Mutating an antibody Fv against an acyl carrier protein

The target was the acyl carrier protein of Lactobacillus johnsonii: MTEEEIFNKIADMISERFSIDRDKITKDLNFQNDLDADSIDFVELVMDLEDTFGAEIPDDDAEKLQTVGEAVEYIKSHQN

The starting Fv, numbered sequentially along each chain, was: VH: QVQLQESGAEVMKPGASVKISCKATGYTLTRRSYEWVKQRPGHGLEWIGEIFTRRGLIYYNEKFKGKATFTADTSSNTAYMQLSSLTSEDSAVYYCARWYKSEQYWGQGTTLTVSS VL: DIELTQSPATLSVTPGDSVSLSCRASQSVKRSLHWYQQKSHESPRLLIKYASTLLSGIPSRFSGSGSGTDFTLSINSVETEDFGMYFCQQRSQIPRTFGGGTKLEIK

A model of the two together, with the target as the first chain:
């Protein structure tokens, strides 16, 4: 998948889960600061990423994902 | 569509333990979280906690630590809640719930009556 | 724990009336305030998520507003199927907490 395709899937997922206008979602969006999300919400977001992209994201890697852009890069670099 | 089917009503004596089940059916979404909620007659709703079956994470409301124990069987898409050392304060309707995409689903509720 | 205070405790109305239900949080929950309906002998049903977003299948006569600590659920032209209990819930912090509920009943 291209970087743009990955971004669009992640942005659609965030828009639906958190009720955020799709056009407000950029690569700079911070999961904790820009979403009304606690640690439980973040775990659910990571599981949504895994299901969407057929991936497993170790807890150590997940803790480092702070922005949409970082999640896009992670998925892109871990694709086969 | 997604359905959550809880186990049937229970009548228990003080001091006993009970295990309530919540089975998800209707599609292939497995390894998701289950939330548990308590409702006593004339009272509001109380969040007991949540279990993430795939990641093995469990979050309890501190009020229910030691009272409630969550487990799950991912192969059968079923979550369980055990309530221990039952008292009359545990008499309530217990719900399981879960999110799927933009929707939330609730079980039909399990009525627990604890009486001497 | 975040306390949610719902008011009034009971609203008695005639079908066709418009009503507003209040939910106040003891501290900011930002937009993470959600509204549920529960009819007699039924499970709760999520009506509104994140203060103002209606769930699929919920009639447009329901609306929500607010942010931070003060939230409102509005029902424009109450219908007979709307009578029941209404609860707000915050999901900003663990534990998740619910308000005590508002009973909407026929006058």
């Amino acid at each position: 998948m291209t970087e743009e395709e990955i971004f669009n899937k992640i942005a659609d997922m965030i828009s639906e889960r958190f009720s955020i206008d799709r056009d407000k979602i950029t690569k700079d969006l911070n999961f904790q600061n820009d979403l009304d999300a606690d640690s439980i919400d973040f775990v659910e977001l990571v599981m949504d990423l895994e299901d969407t992209f057929g991936a497993e994201i170790p807890d150590d890697d997940a803790e480092k994902l702070q922005t949409v852009g970082e999640a896009v890069e992670y998925i892109k670099s871990h694709q086969n | 569509q997604v359905q959550l089917q809880e186990s049937g009503a229970e009548v228990m004596k003080p001091g006993a333990s009970v295990k309530i089940s919540c089975k998800a059916t209707g599609y292939t979404l497995t390894r998701r979280s289950y939330e548990w909620v308590k409702q006593r007659p004339g009272h509001g709703l109380e969040w007991i906690g949540e279990i993430f079956t795939r990641r093995g994470l469990i979050y309890y409301n501190e009020k229910f630590k030691g009272k409630a124990t969550f487990t799950a069987d991912t192969s059968s898409n079923t979550a369980y809640m055990q309530l221990s050392s039952l008292t009359s304060e545990d008499s309530a309707v217990y719900y399981c719930a879960r999110w799927y995409k933009s929707e939330q689903y609730w079980g039909q509720g399990t009525t627990l009556t604890v009486s001497s | 724990d975040i306390e949610l205070t719902q008011s009034p405790a009971t609203l008695s109305v005639t079908p066709g009336d418009s009503v507003s239900l209040s939910c106040r949080a003891s501290q900011s929950v930002k937009r993470s305030l959600h509204w549920y309906q529960q009819k007699s002998h039924e499970s709760p049903r999520l009506l509104i998520k994140y203060a103002s977003t209606l769930l699929s299948g919920i009639p447009s006569r329901f609306s929500g507003s607010g942010s931070g600590t003060d939230f409102t659920l509005s029902i424009n032209s109450v219908e007979t199927e709307d009578f029941g209990m209404y609860f707000c819930q915050q999901r900003s912090q663990i534990p998740r907490t619910f308000g005590g509920g508002t009973k909407l009943e026929i006058k």

All structures and binding effects here were computed, so however plausible they seem, none has been measured.

The first variant, heavy-chain R55I with light-chain S32L, was predicted to be strongly deleterious. In CDR-H2, R55 had lain against target M47, formed salt bridges with target E50 and D59, and hydrogen-bonded to the I57 backbone. S32, in CDR-L1, had only grazed target D36. Isoleucine cannot make arginine's polar contacts, but the variant gave no reliable pose, and either mutation could have been responsible.

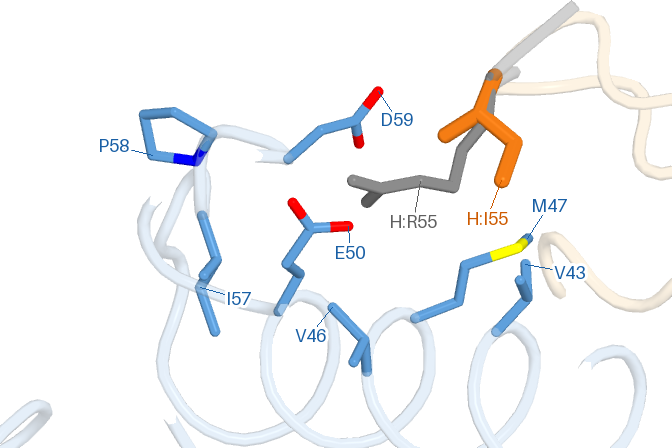
Heavy-chain R55I, laid onto the parent's pose near target M47, E50 and D59, with the old side chain gray, the new one orange and target residues blue. Each close-up shows one of several predicted models, with close polar atoms joined by dashes; the text counts only contacts that most of the models share.

Heavy-chain Y59W with light-chain R96K also underperformed badly in silico. Y59, in CDR-H2, had rested on target I40, as had R96 in CDR-L3, which also paired with target D38 and D41. Extra ring bulk or a shorter cation might have disturbed this patch, though the model could not place the variant with confidence.

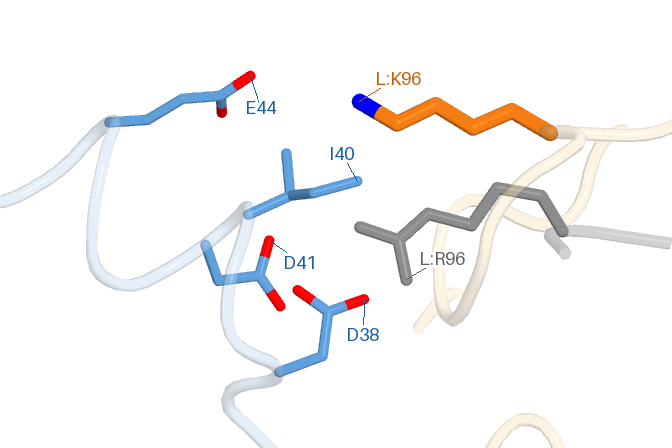
Light-chain R96K beside target D38, I40 and D41.

For heavy-chain Y59E with light-chain K30I, the prediction was again strongly deleterious, with no trustworthy complex. The mutations removed the ring on target I40 and a CDR-L1 lysine lying against target D36. Both made the binder more negative, which plausibly suited this acidic target poorly.

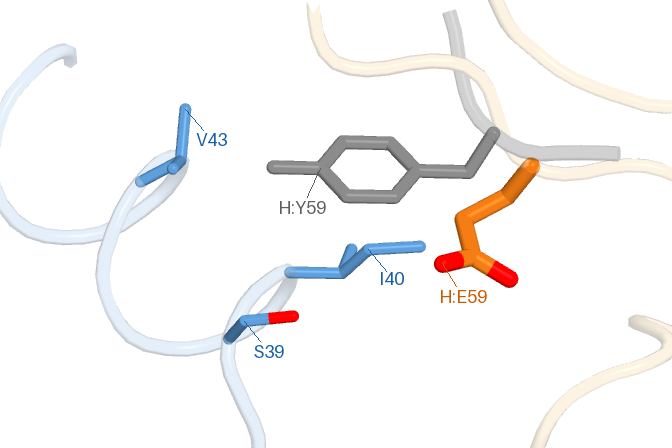
Heavy-chain Y59E near target S39, I40 and V43.

Light-chain K49I was predicted to be neutral. This framework lysine had donated a hydrogen bond to the backbone of target E16, whereas isoleucine merely brushed target S19. The bond therefore seemed dispensable, but the starting design remained the parent.

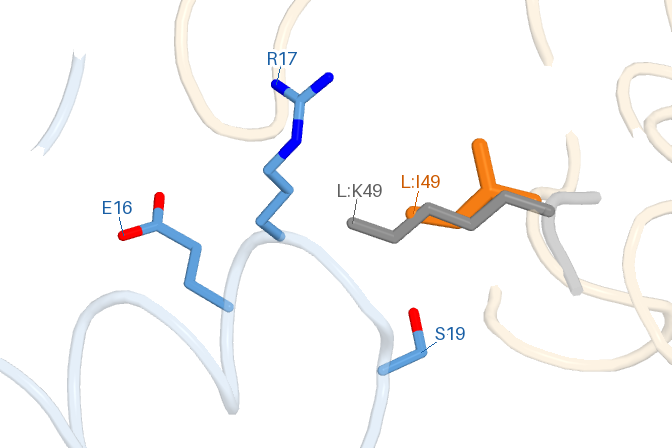
Light-chain K49I beside target E16, R17 and S19.

Light-chain Y50R/S92H underperformed the parent in silico. In CDR-L2, arginine kept the tyrosine's packing on target F18 and S19 and added a hydrogen bond to the F18 backbone. In CDR-L3, histidine bonded to target D36, where serine had only skimmed D38. However, light-chain R31 lost its backbone bond to D36, and light-chain T53 its packing on S19, so the new bonds may have come at their neighbours' expense.

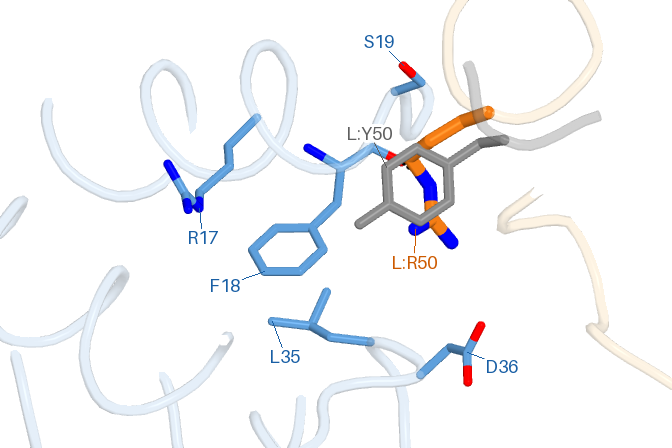
Light-chain Y50R near target F18, S19 and D36.

Heavy-chain R31H/F52Y was predicted to be highly deleterious. R31, in CDR-H1, had scarcely reached target M47, while F52, in CDR-H2, had nestled among target I40, V43, E44 and M47. A hydroxyl might fit poorly on that largely nonpolar helical surface, but the pose was unresolved and the two effects could not be separated.

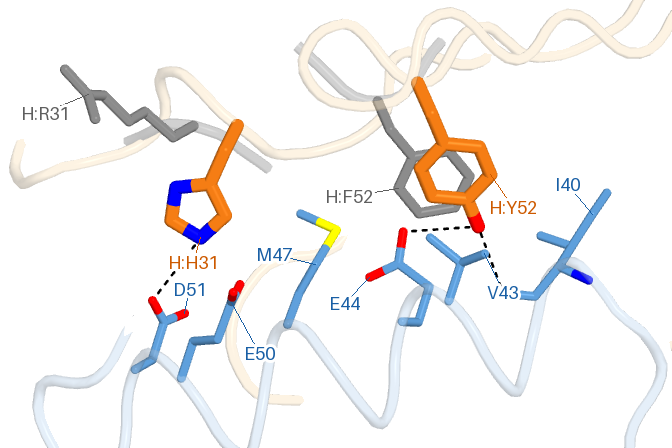
Heavy-chain F52Y and R31H, with target I40, V43, E44 and M47.

On its own, light-chain Y50M was predicted to be deleterious, and it yielded no dependable pose. Flexible methionine was probably a poor substitute for the flat ring that had covered target F18 and S19.

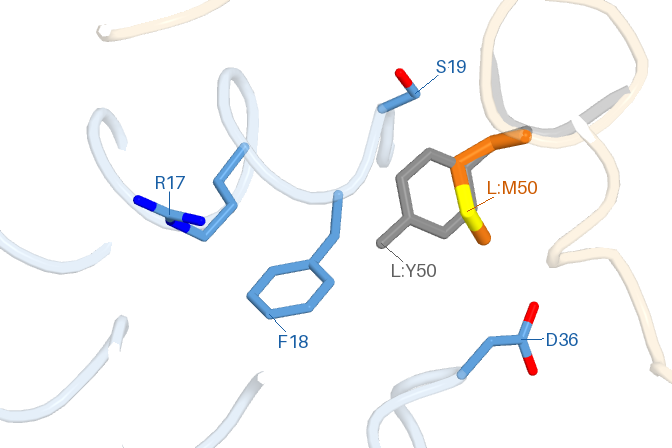
Light-chain Y50M, laid onto the parent's pose beside target F18 and S19.

Heavy-chain R54F outperformed the parent in silico. This CDR-H2 position traded a salt bridge to target E50 for nonpolar packing on target V43 and M47, and the pose shifted. Heavy-chain R31 now reached target D59 and the I57 backbone, and heavy-chain R32 exchanged target D48 for E50. Heavy-chain R55 lost its bridge to target E50, and heavy-chain W47 left target I40. The gain may have reflected the whole rearrangement as much as the ring. This variant became the parent.

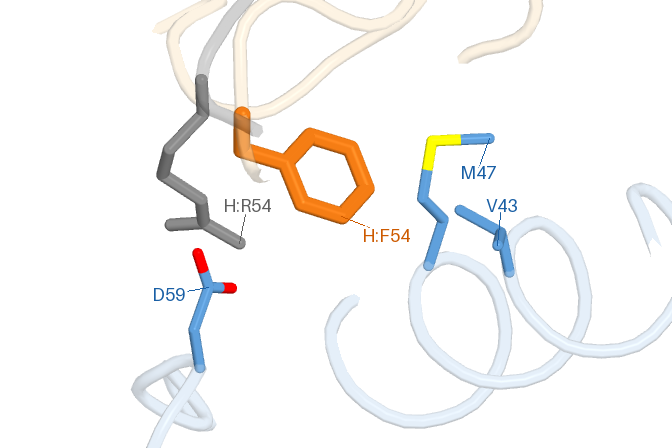
Heavy-chain R54F, with the old binder laid onto the new pose, near target V43 and M47.

Next, heavy-chain F54R/K101N underperformed in silico. The restored arginine engaged target E50 and the I57 backbone in place of the nonpolar packing. In CDR-H3, K101 had lain against target D51 and bonded to it through its own backbone, but asparagine hardly made contact. Heavy-chain R31 and R32 lost their bridges to target D59 and E50, although light-chain K30 gained one to D36. The cost could not be assigned to either mutation.

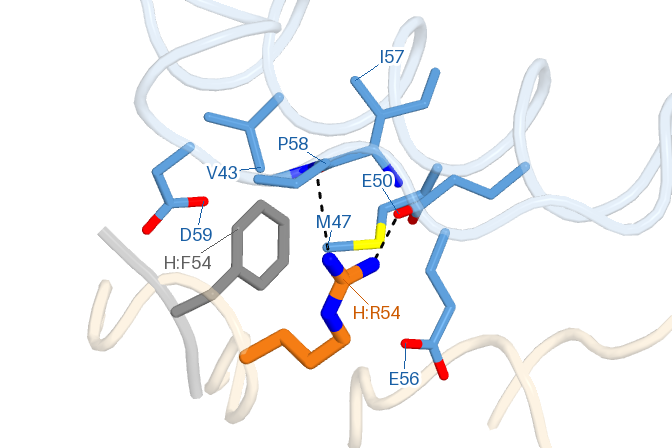
Heavy-chain F54R among target V43, M47, E50 and I57.

A strongly deleterious prediction followed for heavy-chain R31K/Y59R. In this parent, R31 had bridged target E50 and D59, touched E56 and bonded to the I57 backbone, while Y59 still covered target I40. No convincing pose emerged, suggesting that added positive charge could not make up for losing these particular side chains.

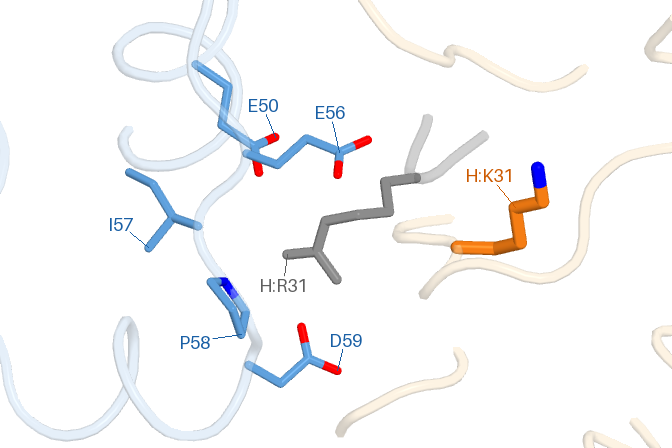
Heavy-chain R31K near target E50, E56, I57 and D59.

Heavy-chain E50H was predicted to be beneficial. The binder's CDR-H2 glutamate had touched target I40 while sitting close to the like charge of target E44. Histidine kept the I40 contact and hydrogen-bonded to E44, so relief of repulsion was a likely explanation. The pose shifted again: heavy-chain W47 returned to I40, and heavy-chain R32 moved from target E50 back to D48, close to the positive target R17. Heavy-chain R31 let go of target I57 and D59. The new parent carried heavy-chain E50H/R54F.

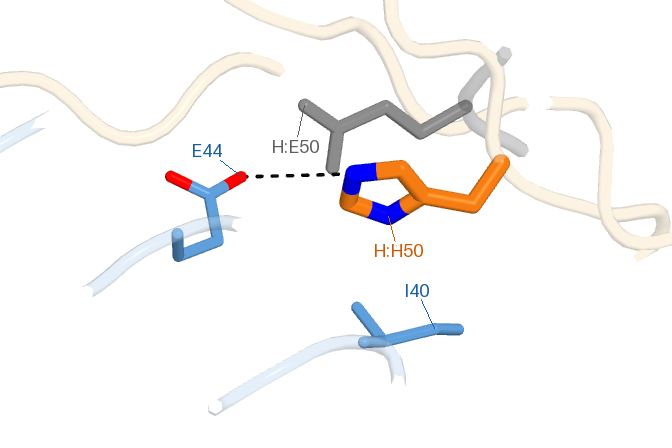
Heavy-chain E50H beside target I40 and E44.

Light-chain S32L, now alone, underperformed by a wide margin in silico. Serine had made only glancing contact with target D36, and leucine did little more with D36 and R17. Yet the pose moved, separating heavy-chain W47 from target I40 and heavy-chain R32 from D48, while heavy-chain F54 and R31 found other contacts. Leucine may have been too bulky for this polar spot, and it may also have contributed to the first variant's result.

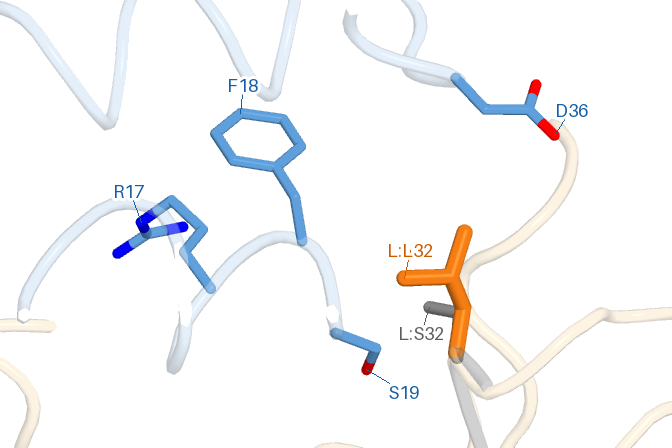
Light-chain S32L, with the old binder laid onto the new pose, near target R17 and D36.

Heavy-chain F52M was predicted to be severely deleterious. Phenylalanine had spanned target I40, V43, E44 and M47, whereas methionine reached only V43, and light-chain R96 also slipped off I40. Hydrophobicity alone appeared insufficient here without the ring's breadth and rigidity.

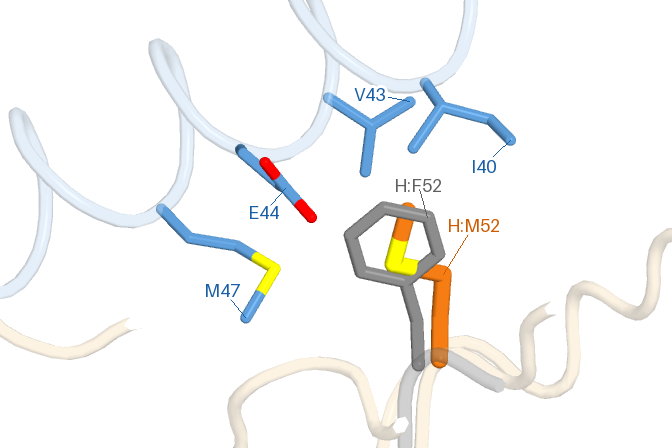
Heavy-chain F52M facing target I40, V43, E44 and M47.

Heavy-chain F54R/W99R outperformed the parent in silico. By now F54 was only grazing target E56, and arginine recovered the salt bridge to target E50. In CDR-H3, W99 had made no consistent contact, while R99 paired with target E44 despite lying near target R17. Heavy-chain H50 lost its own bond to E44. Two underused aromatics had become partners for acids, which probably explained the joint gain, and both arginines were carried forward.

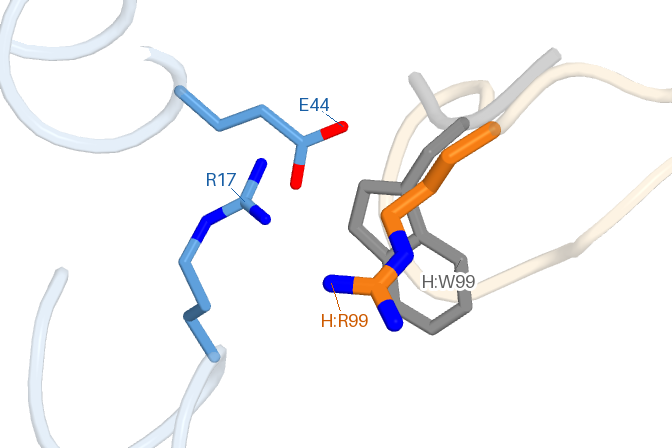
Heavy-chain W99R near target R17 and E44.

Heavy-chain Y59V with light-chain Y50S fell far below the parent in silico. Valine retained target I40 but lost the tyrosine's contact with S39, and serine barely reached target F18 and S19. Light-chain R31 also lost its bonds to the F18 and S19 backbone. Heavy-chain S33 gained a bond to target E44, apparently too little to offset shrinking both rings.

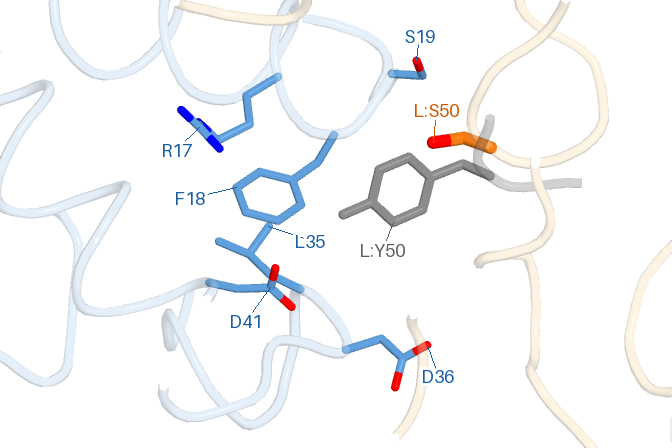
Light-chain Y50S beside target F18 and S19.

The pairing of heavy-chain R54Y with light-chain R96K was predicted to be deleterious. Tyrosine gave up the bridge to target E50 and found no stable partner, while lysine preserved the contacts with target D38, D41 and I40. The visible loss was at position 54, though a cost from the lysine could not be excluded.

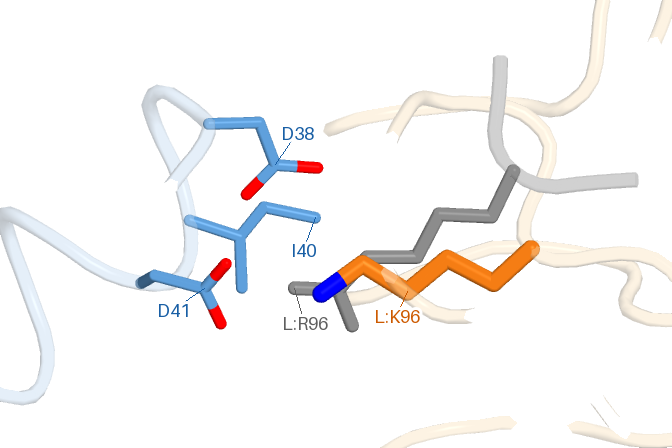
Light-chain R96K with target D38, I40 and D41.

Heavy-chain R32Y/R55Y was predicted to be beneficial. R32 had contacted target M47 and bridged D48 and D51, but it had also sat near target R17, and Y32 only brushed M47. Y55 surrendered arginine's salt bridges and its bond to the target I57 backbone, instead lying across target V43, M47 and E50 and hydrogen-bonding to E50. Heavy-chain R54 gained a bridge to target D51 and heavy-chain K101 settled against D48, while heavy-chain S102 lost its bond to E16. Broader packing and less repulsion may together have outweighed the losses, and both mutations were kept.

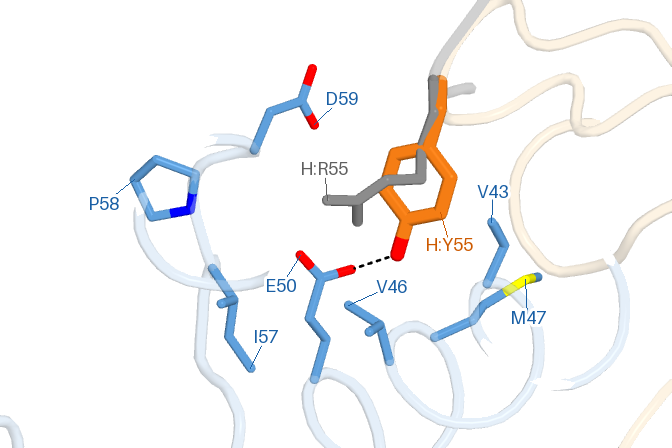
Heavy-chain R55Y near target V43, M47 and E50.

That variant was the best overall. It carried heavy-chain R32Y/E50H/R55Y/W99R, with position 54 back at arginine and the light chain unchanged. It far outperformed the start in silico, and its interface was modelled with confidence.

Its sequence was: VH: QVQLQESGAEVMKPGASVKISCKATGYTLTRYSYEWVKQRPGHGLEWIGHIFTRYGLIYYNEKFKGKATFTADTSSNTAYMQLSSLTSEDSAVYYCARRYKSEQYWGQGTTLTVSS VL: DIELTQSPATLSVTPGDSVSLSCRASQSVKRSLHWYQQKSHESPRLLIKYASTLLSGIPSRFSGSGSGTDFTLSINSVETEDFGMYFCQQRSQIPRTFGGGTKLEIK

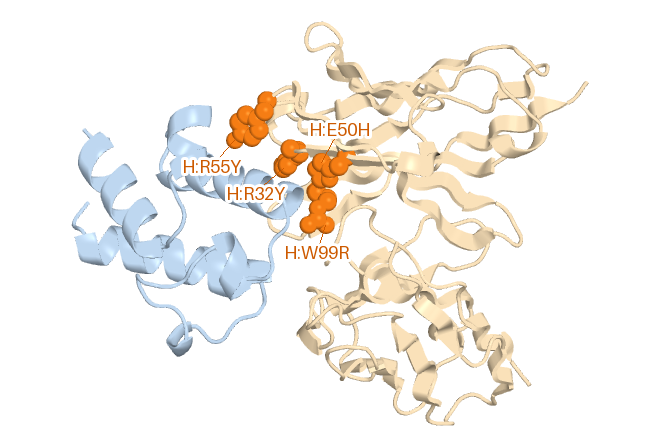
The final complex, with the target pale blue, the binder pale orange and side chains that differ from the start as orange spheres.

Taken together, the predictions favored aromatic cover for the helical patch of target I40, V43 and M47. Heavy-chain F52 had the clearest support, flanked by Y55 and Y59, although those two positions were only ever changed alongside others. Light-chain Y50 appeared to need its ring as well, against target F18 and S19.

Around that core, the predictions favored cations placed to meet particular acids: heavy-chain R99 at target E44, heavy-chain R54 at target E50 and D51, light-chain R96 at D38 and D41, and light-chain K30 at D36. The preference at heavy-chain 54 seemed to depend on the pose, since phenylalanine had helped earlier. Near target E44, heavy-chain position 50 did better with histidine than with an acid.

The predictions argued against a bulky leucine at light-chain 32, against flexible or small replacements for the key rings, and against assuming that an extra hydrogen bond or positive charge would help wherever it was placed.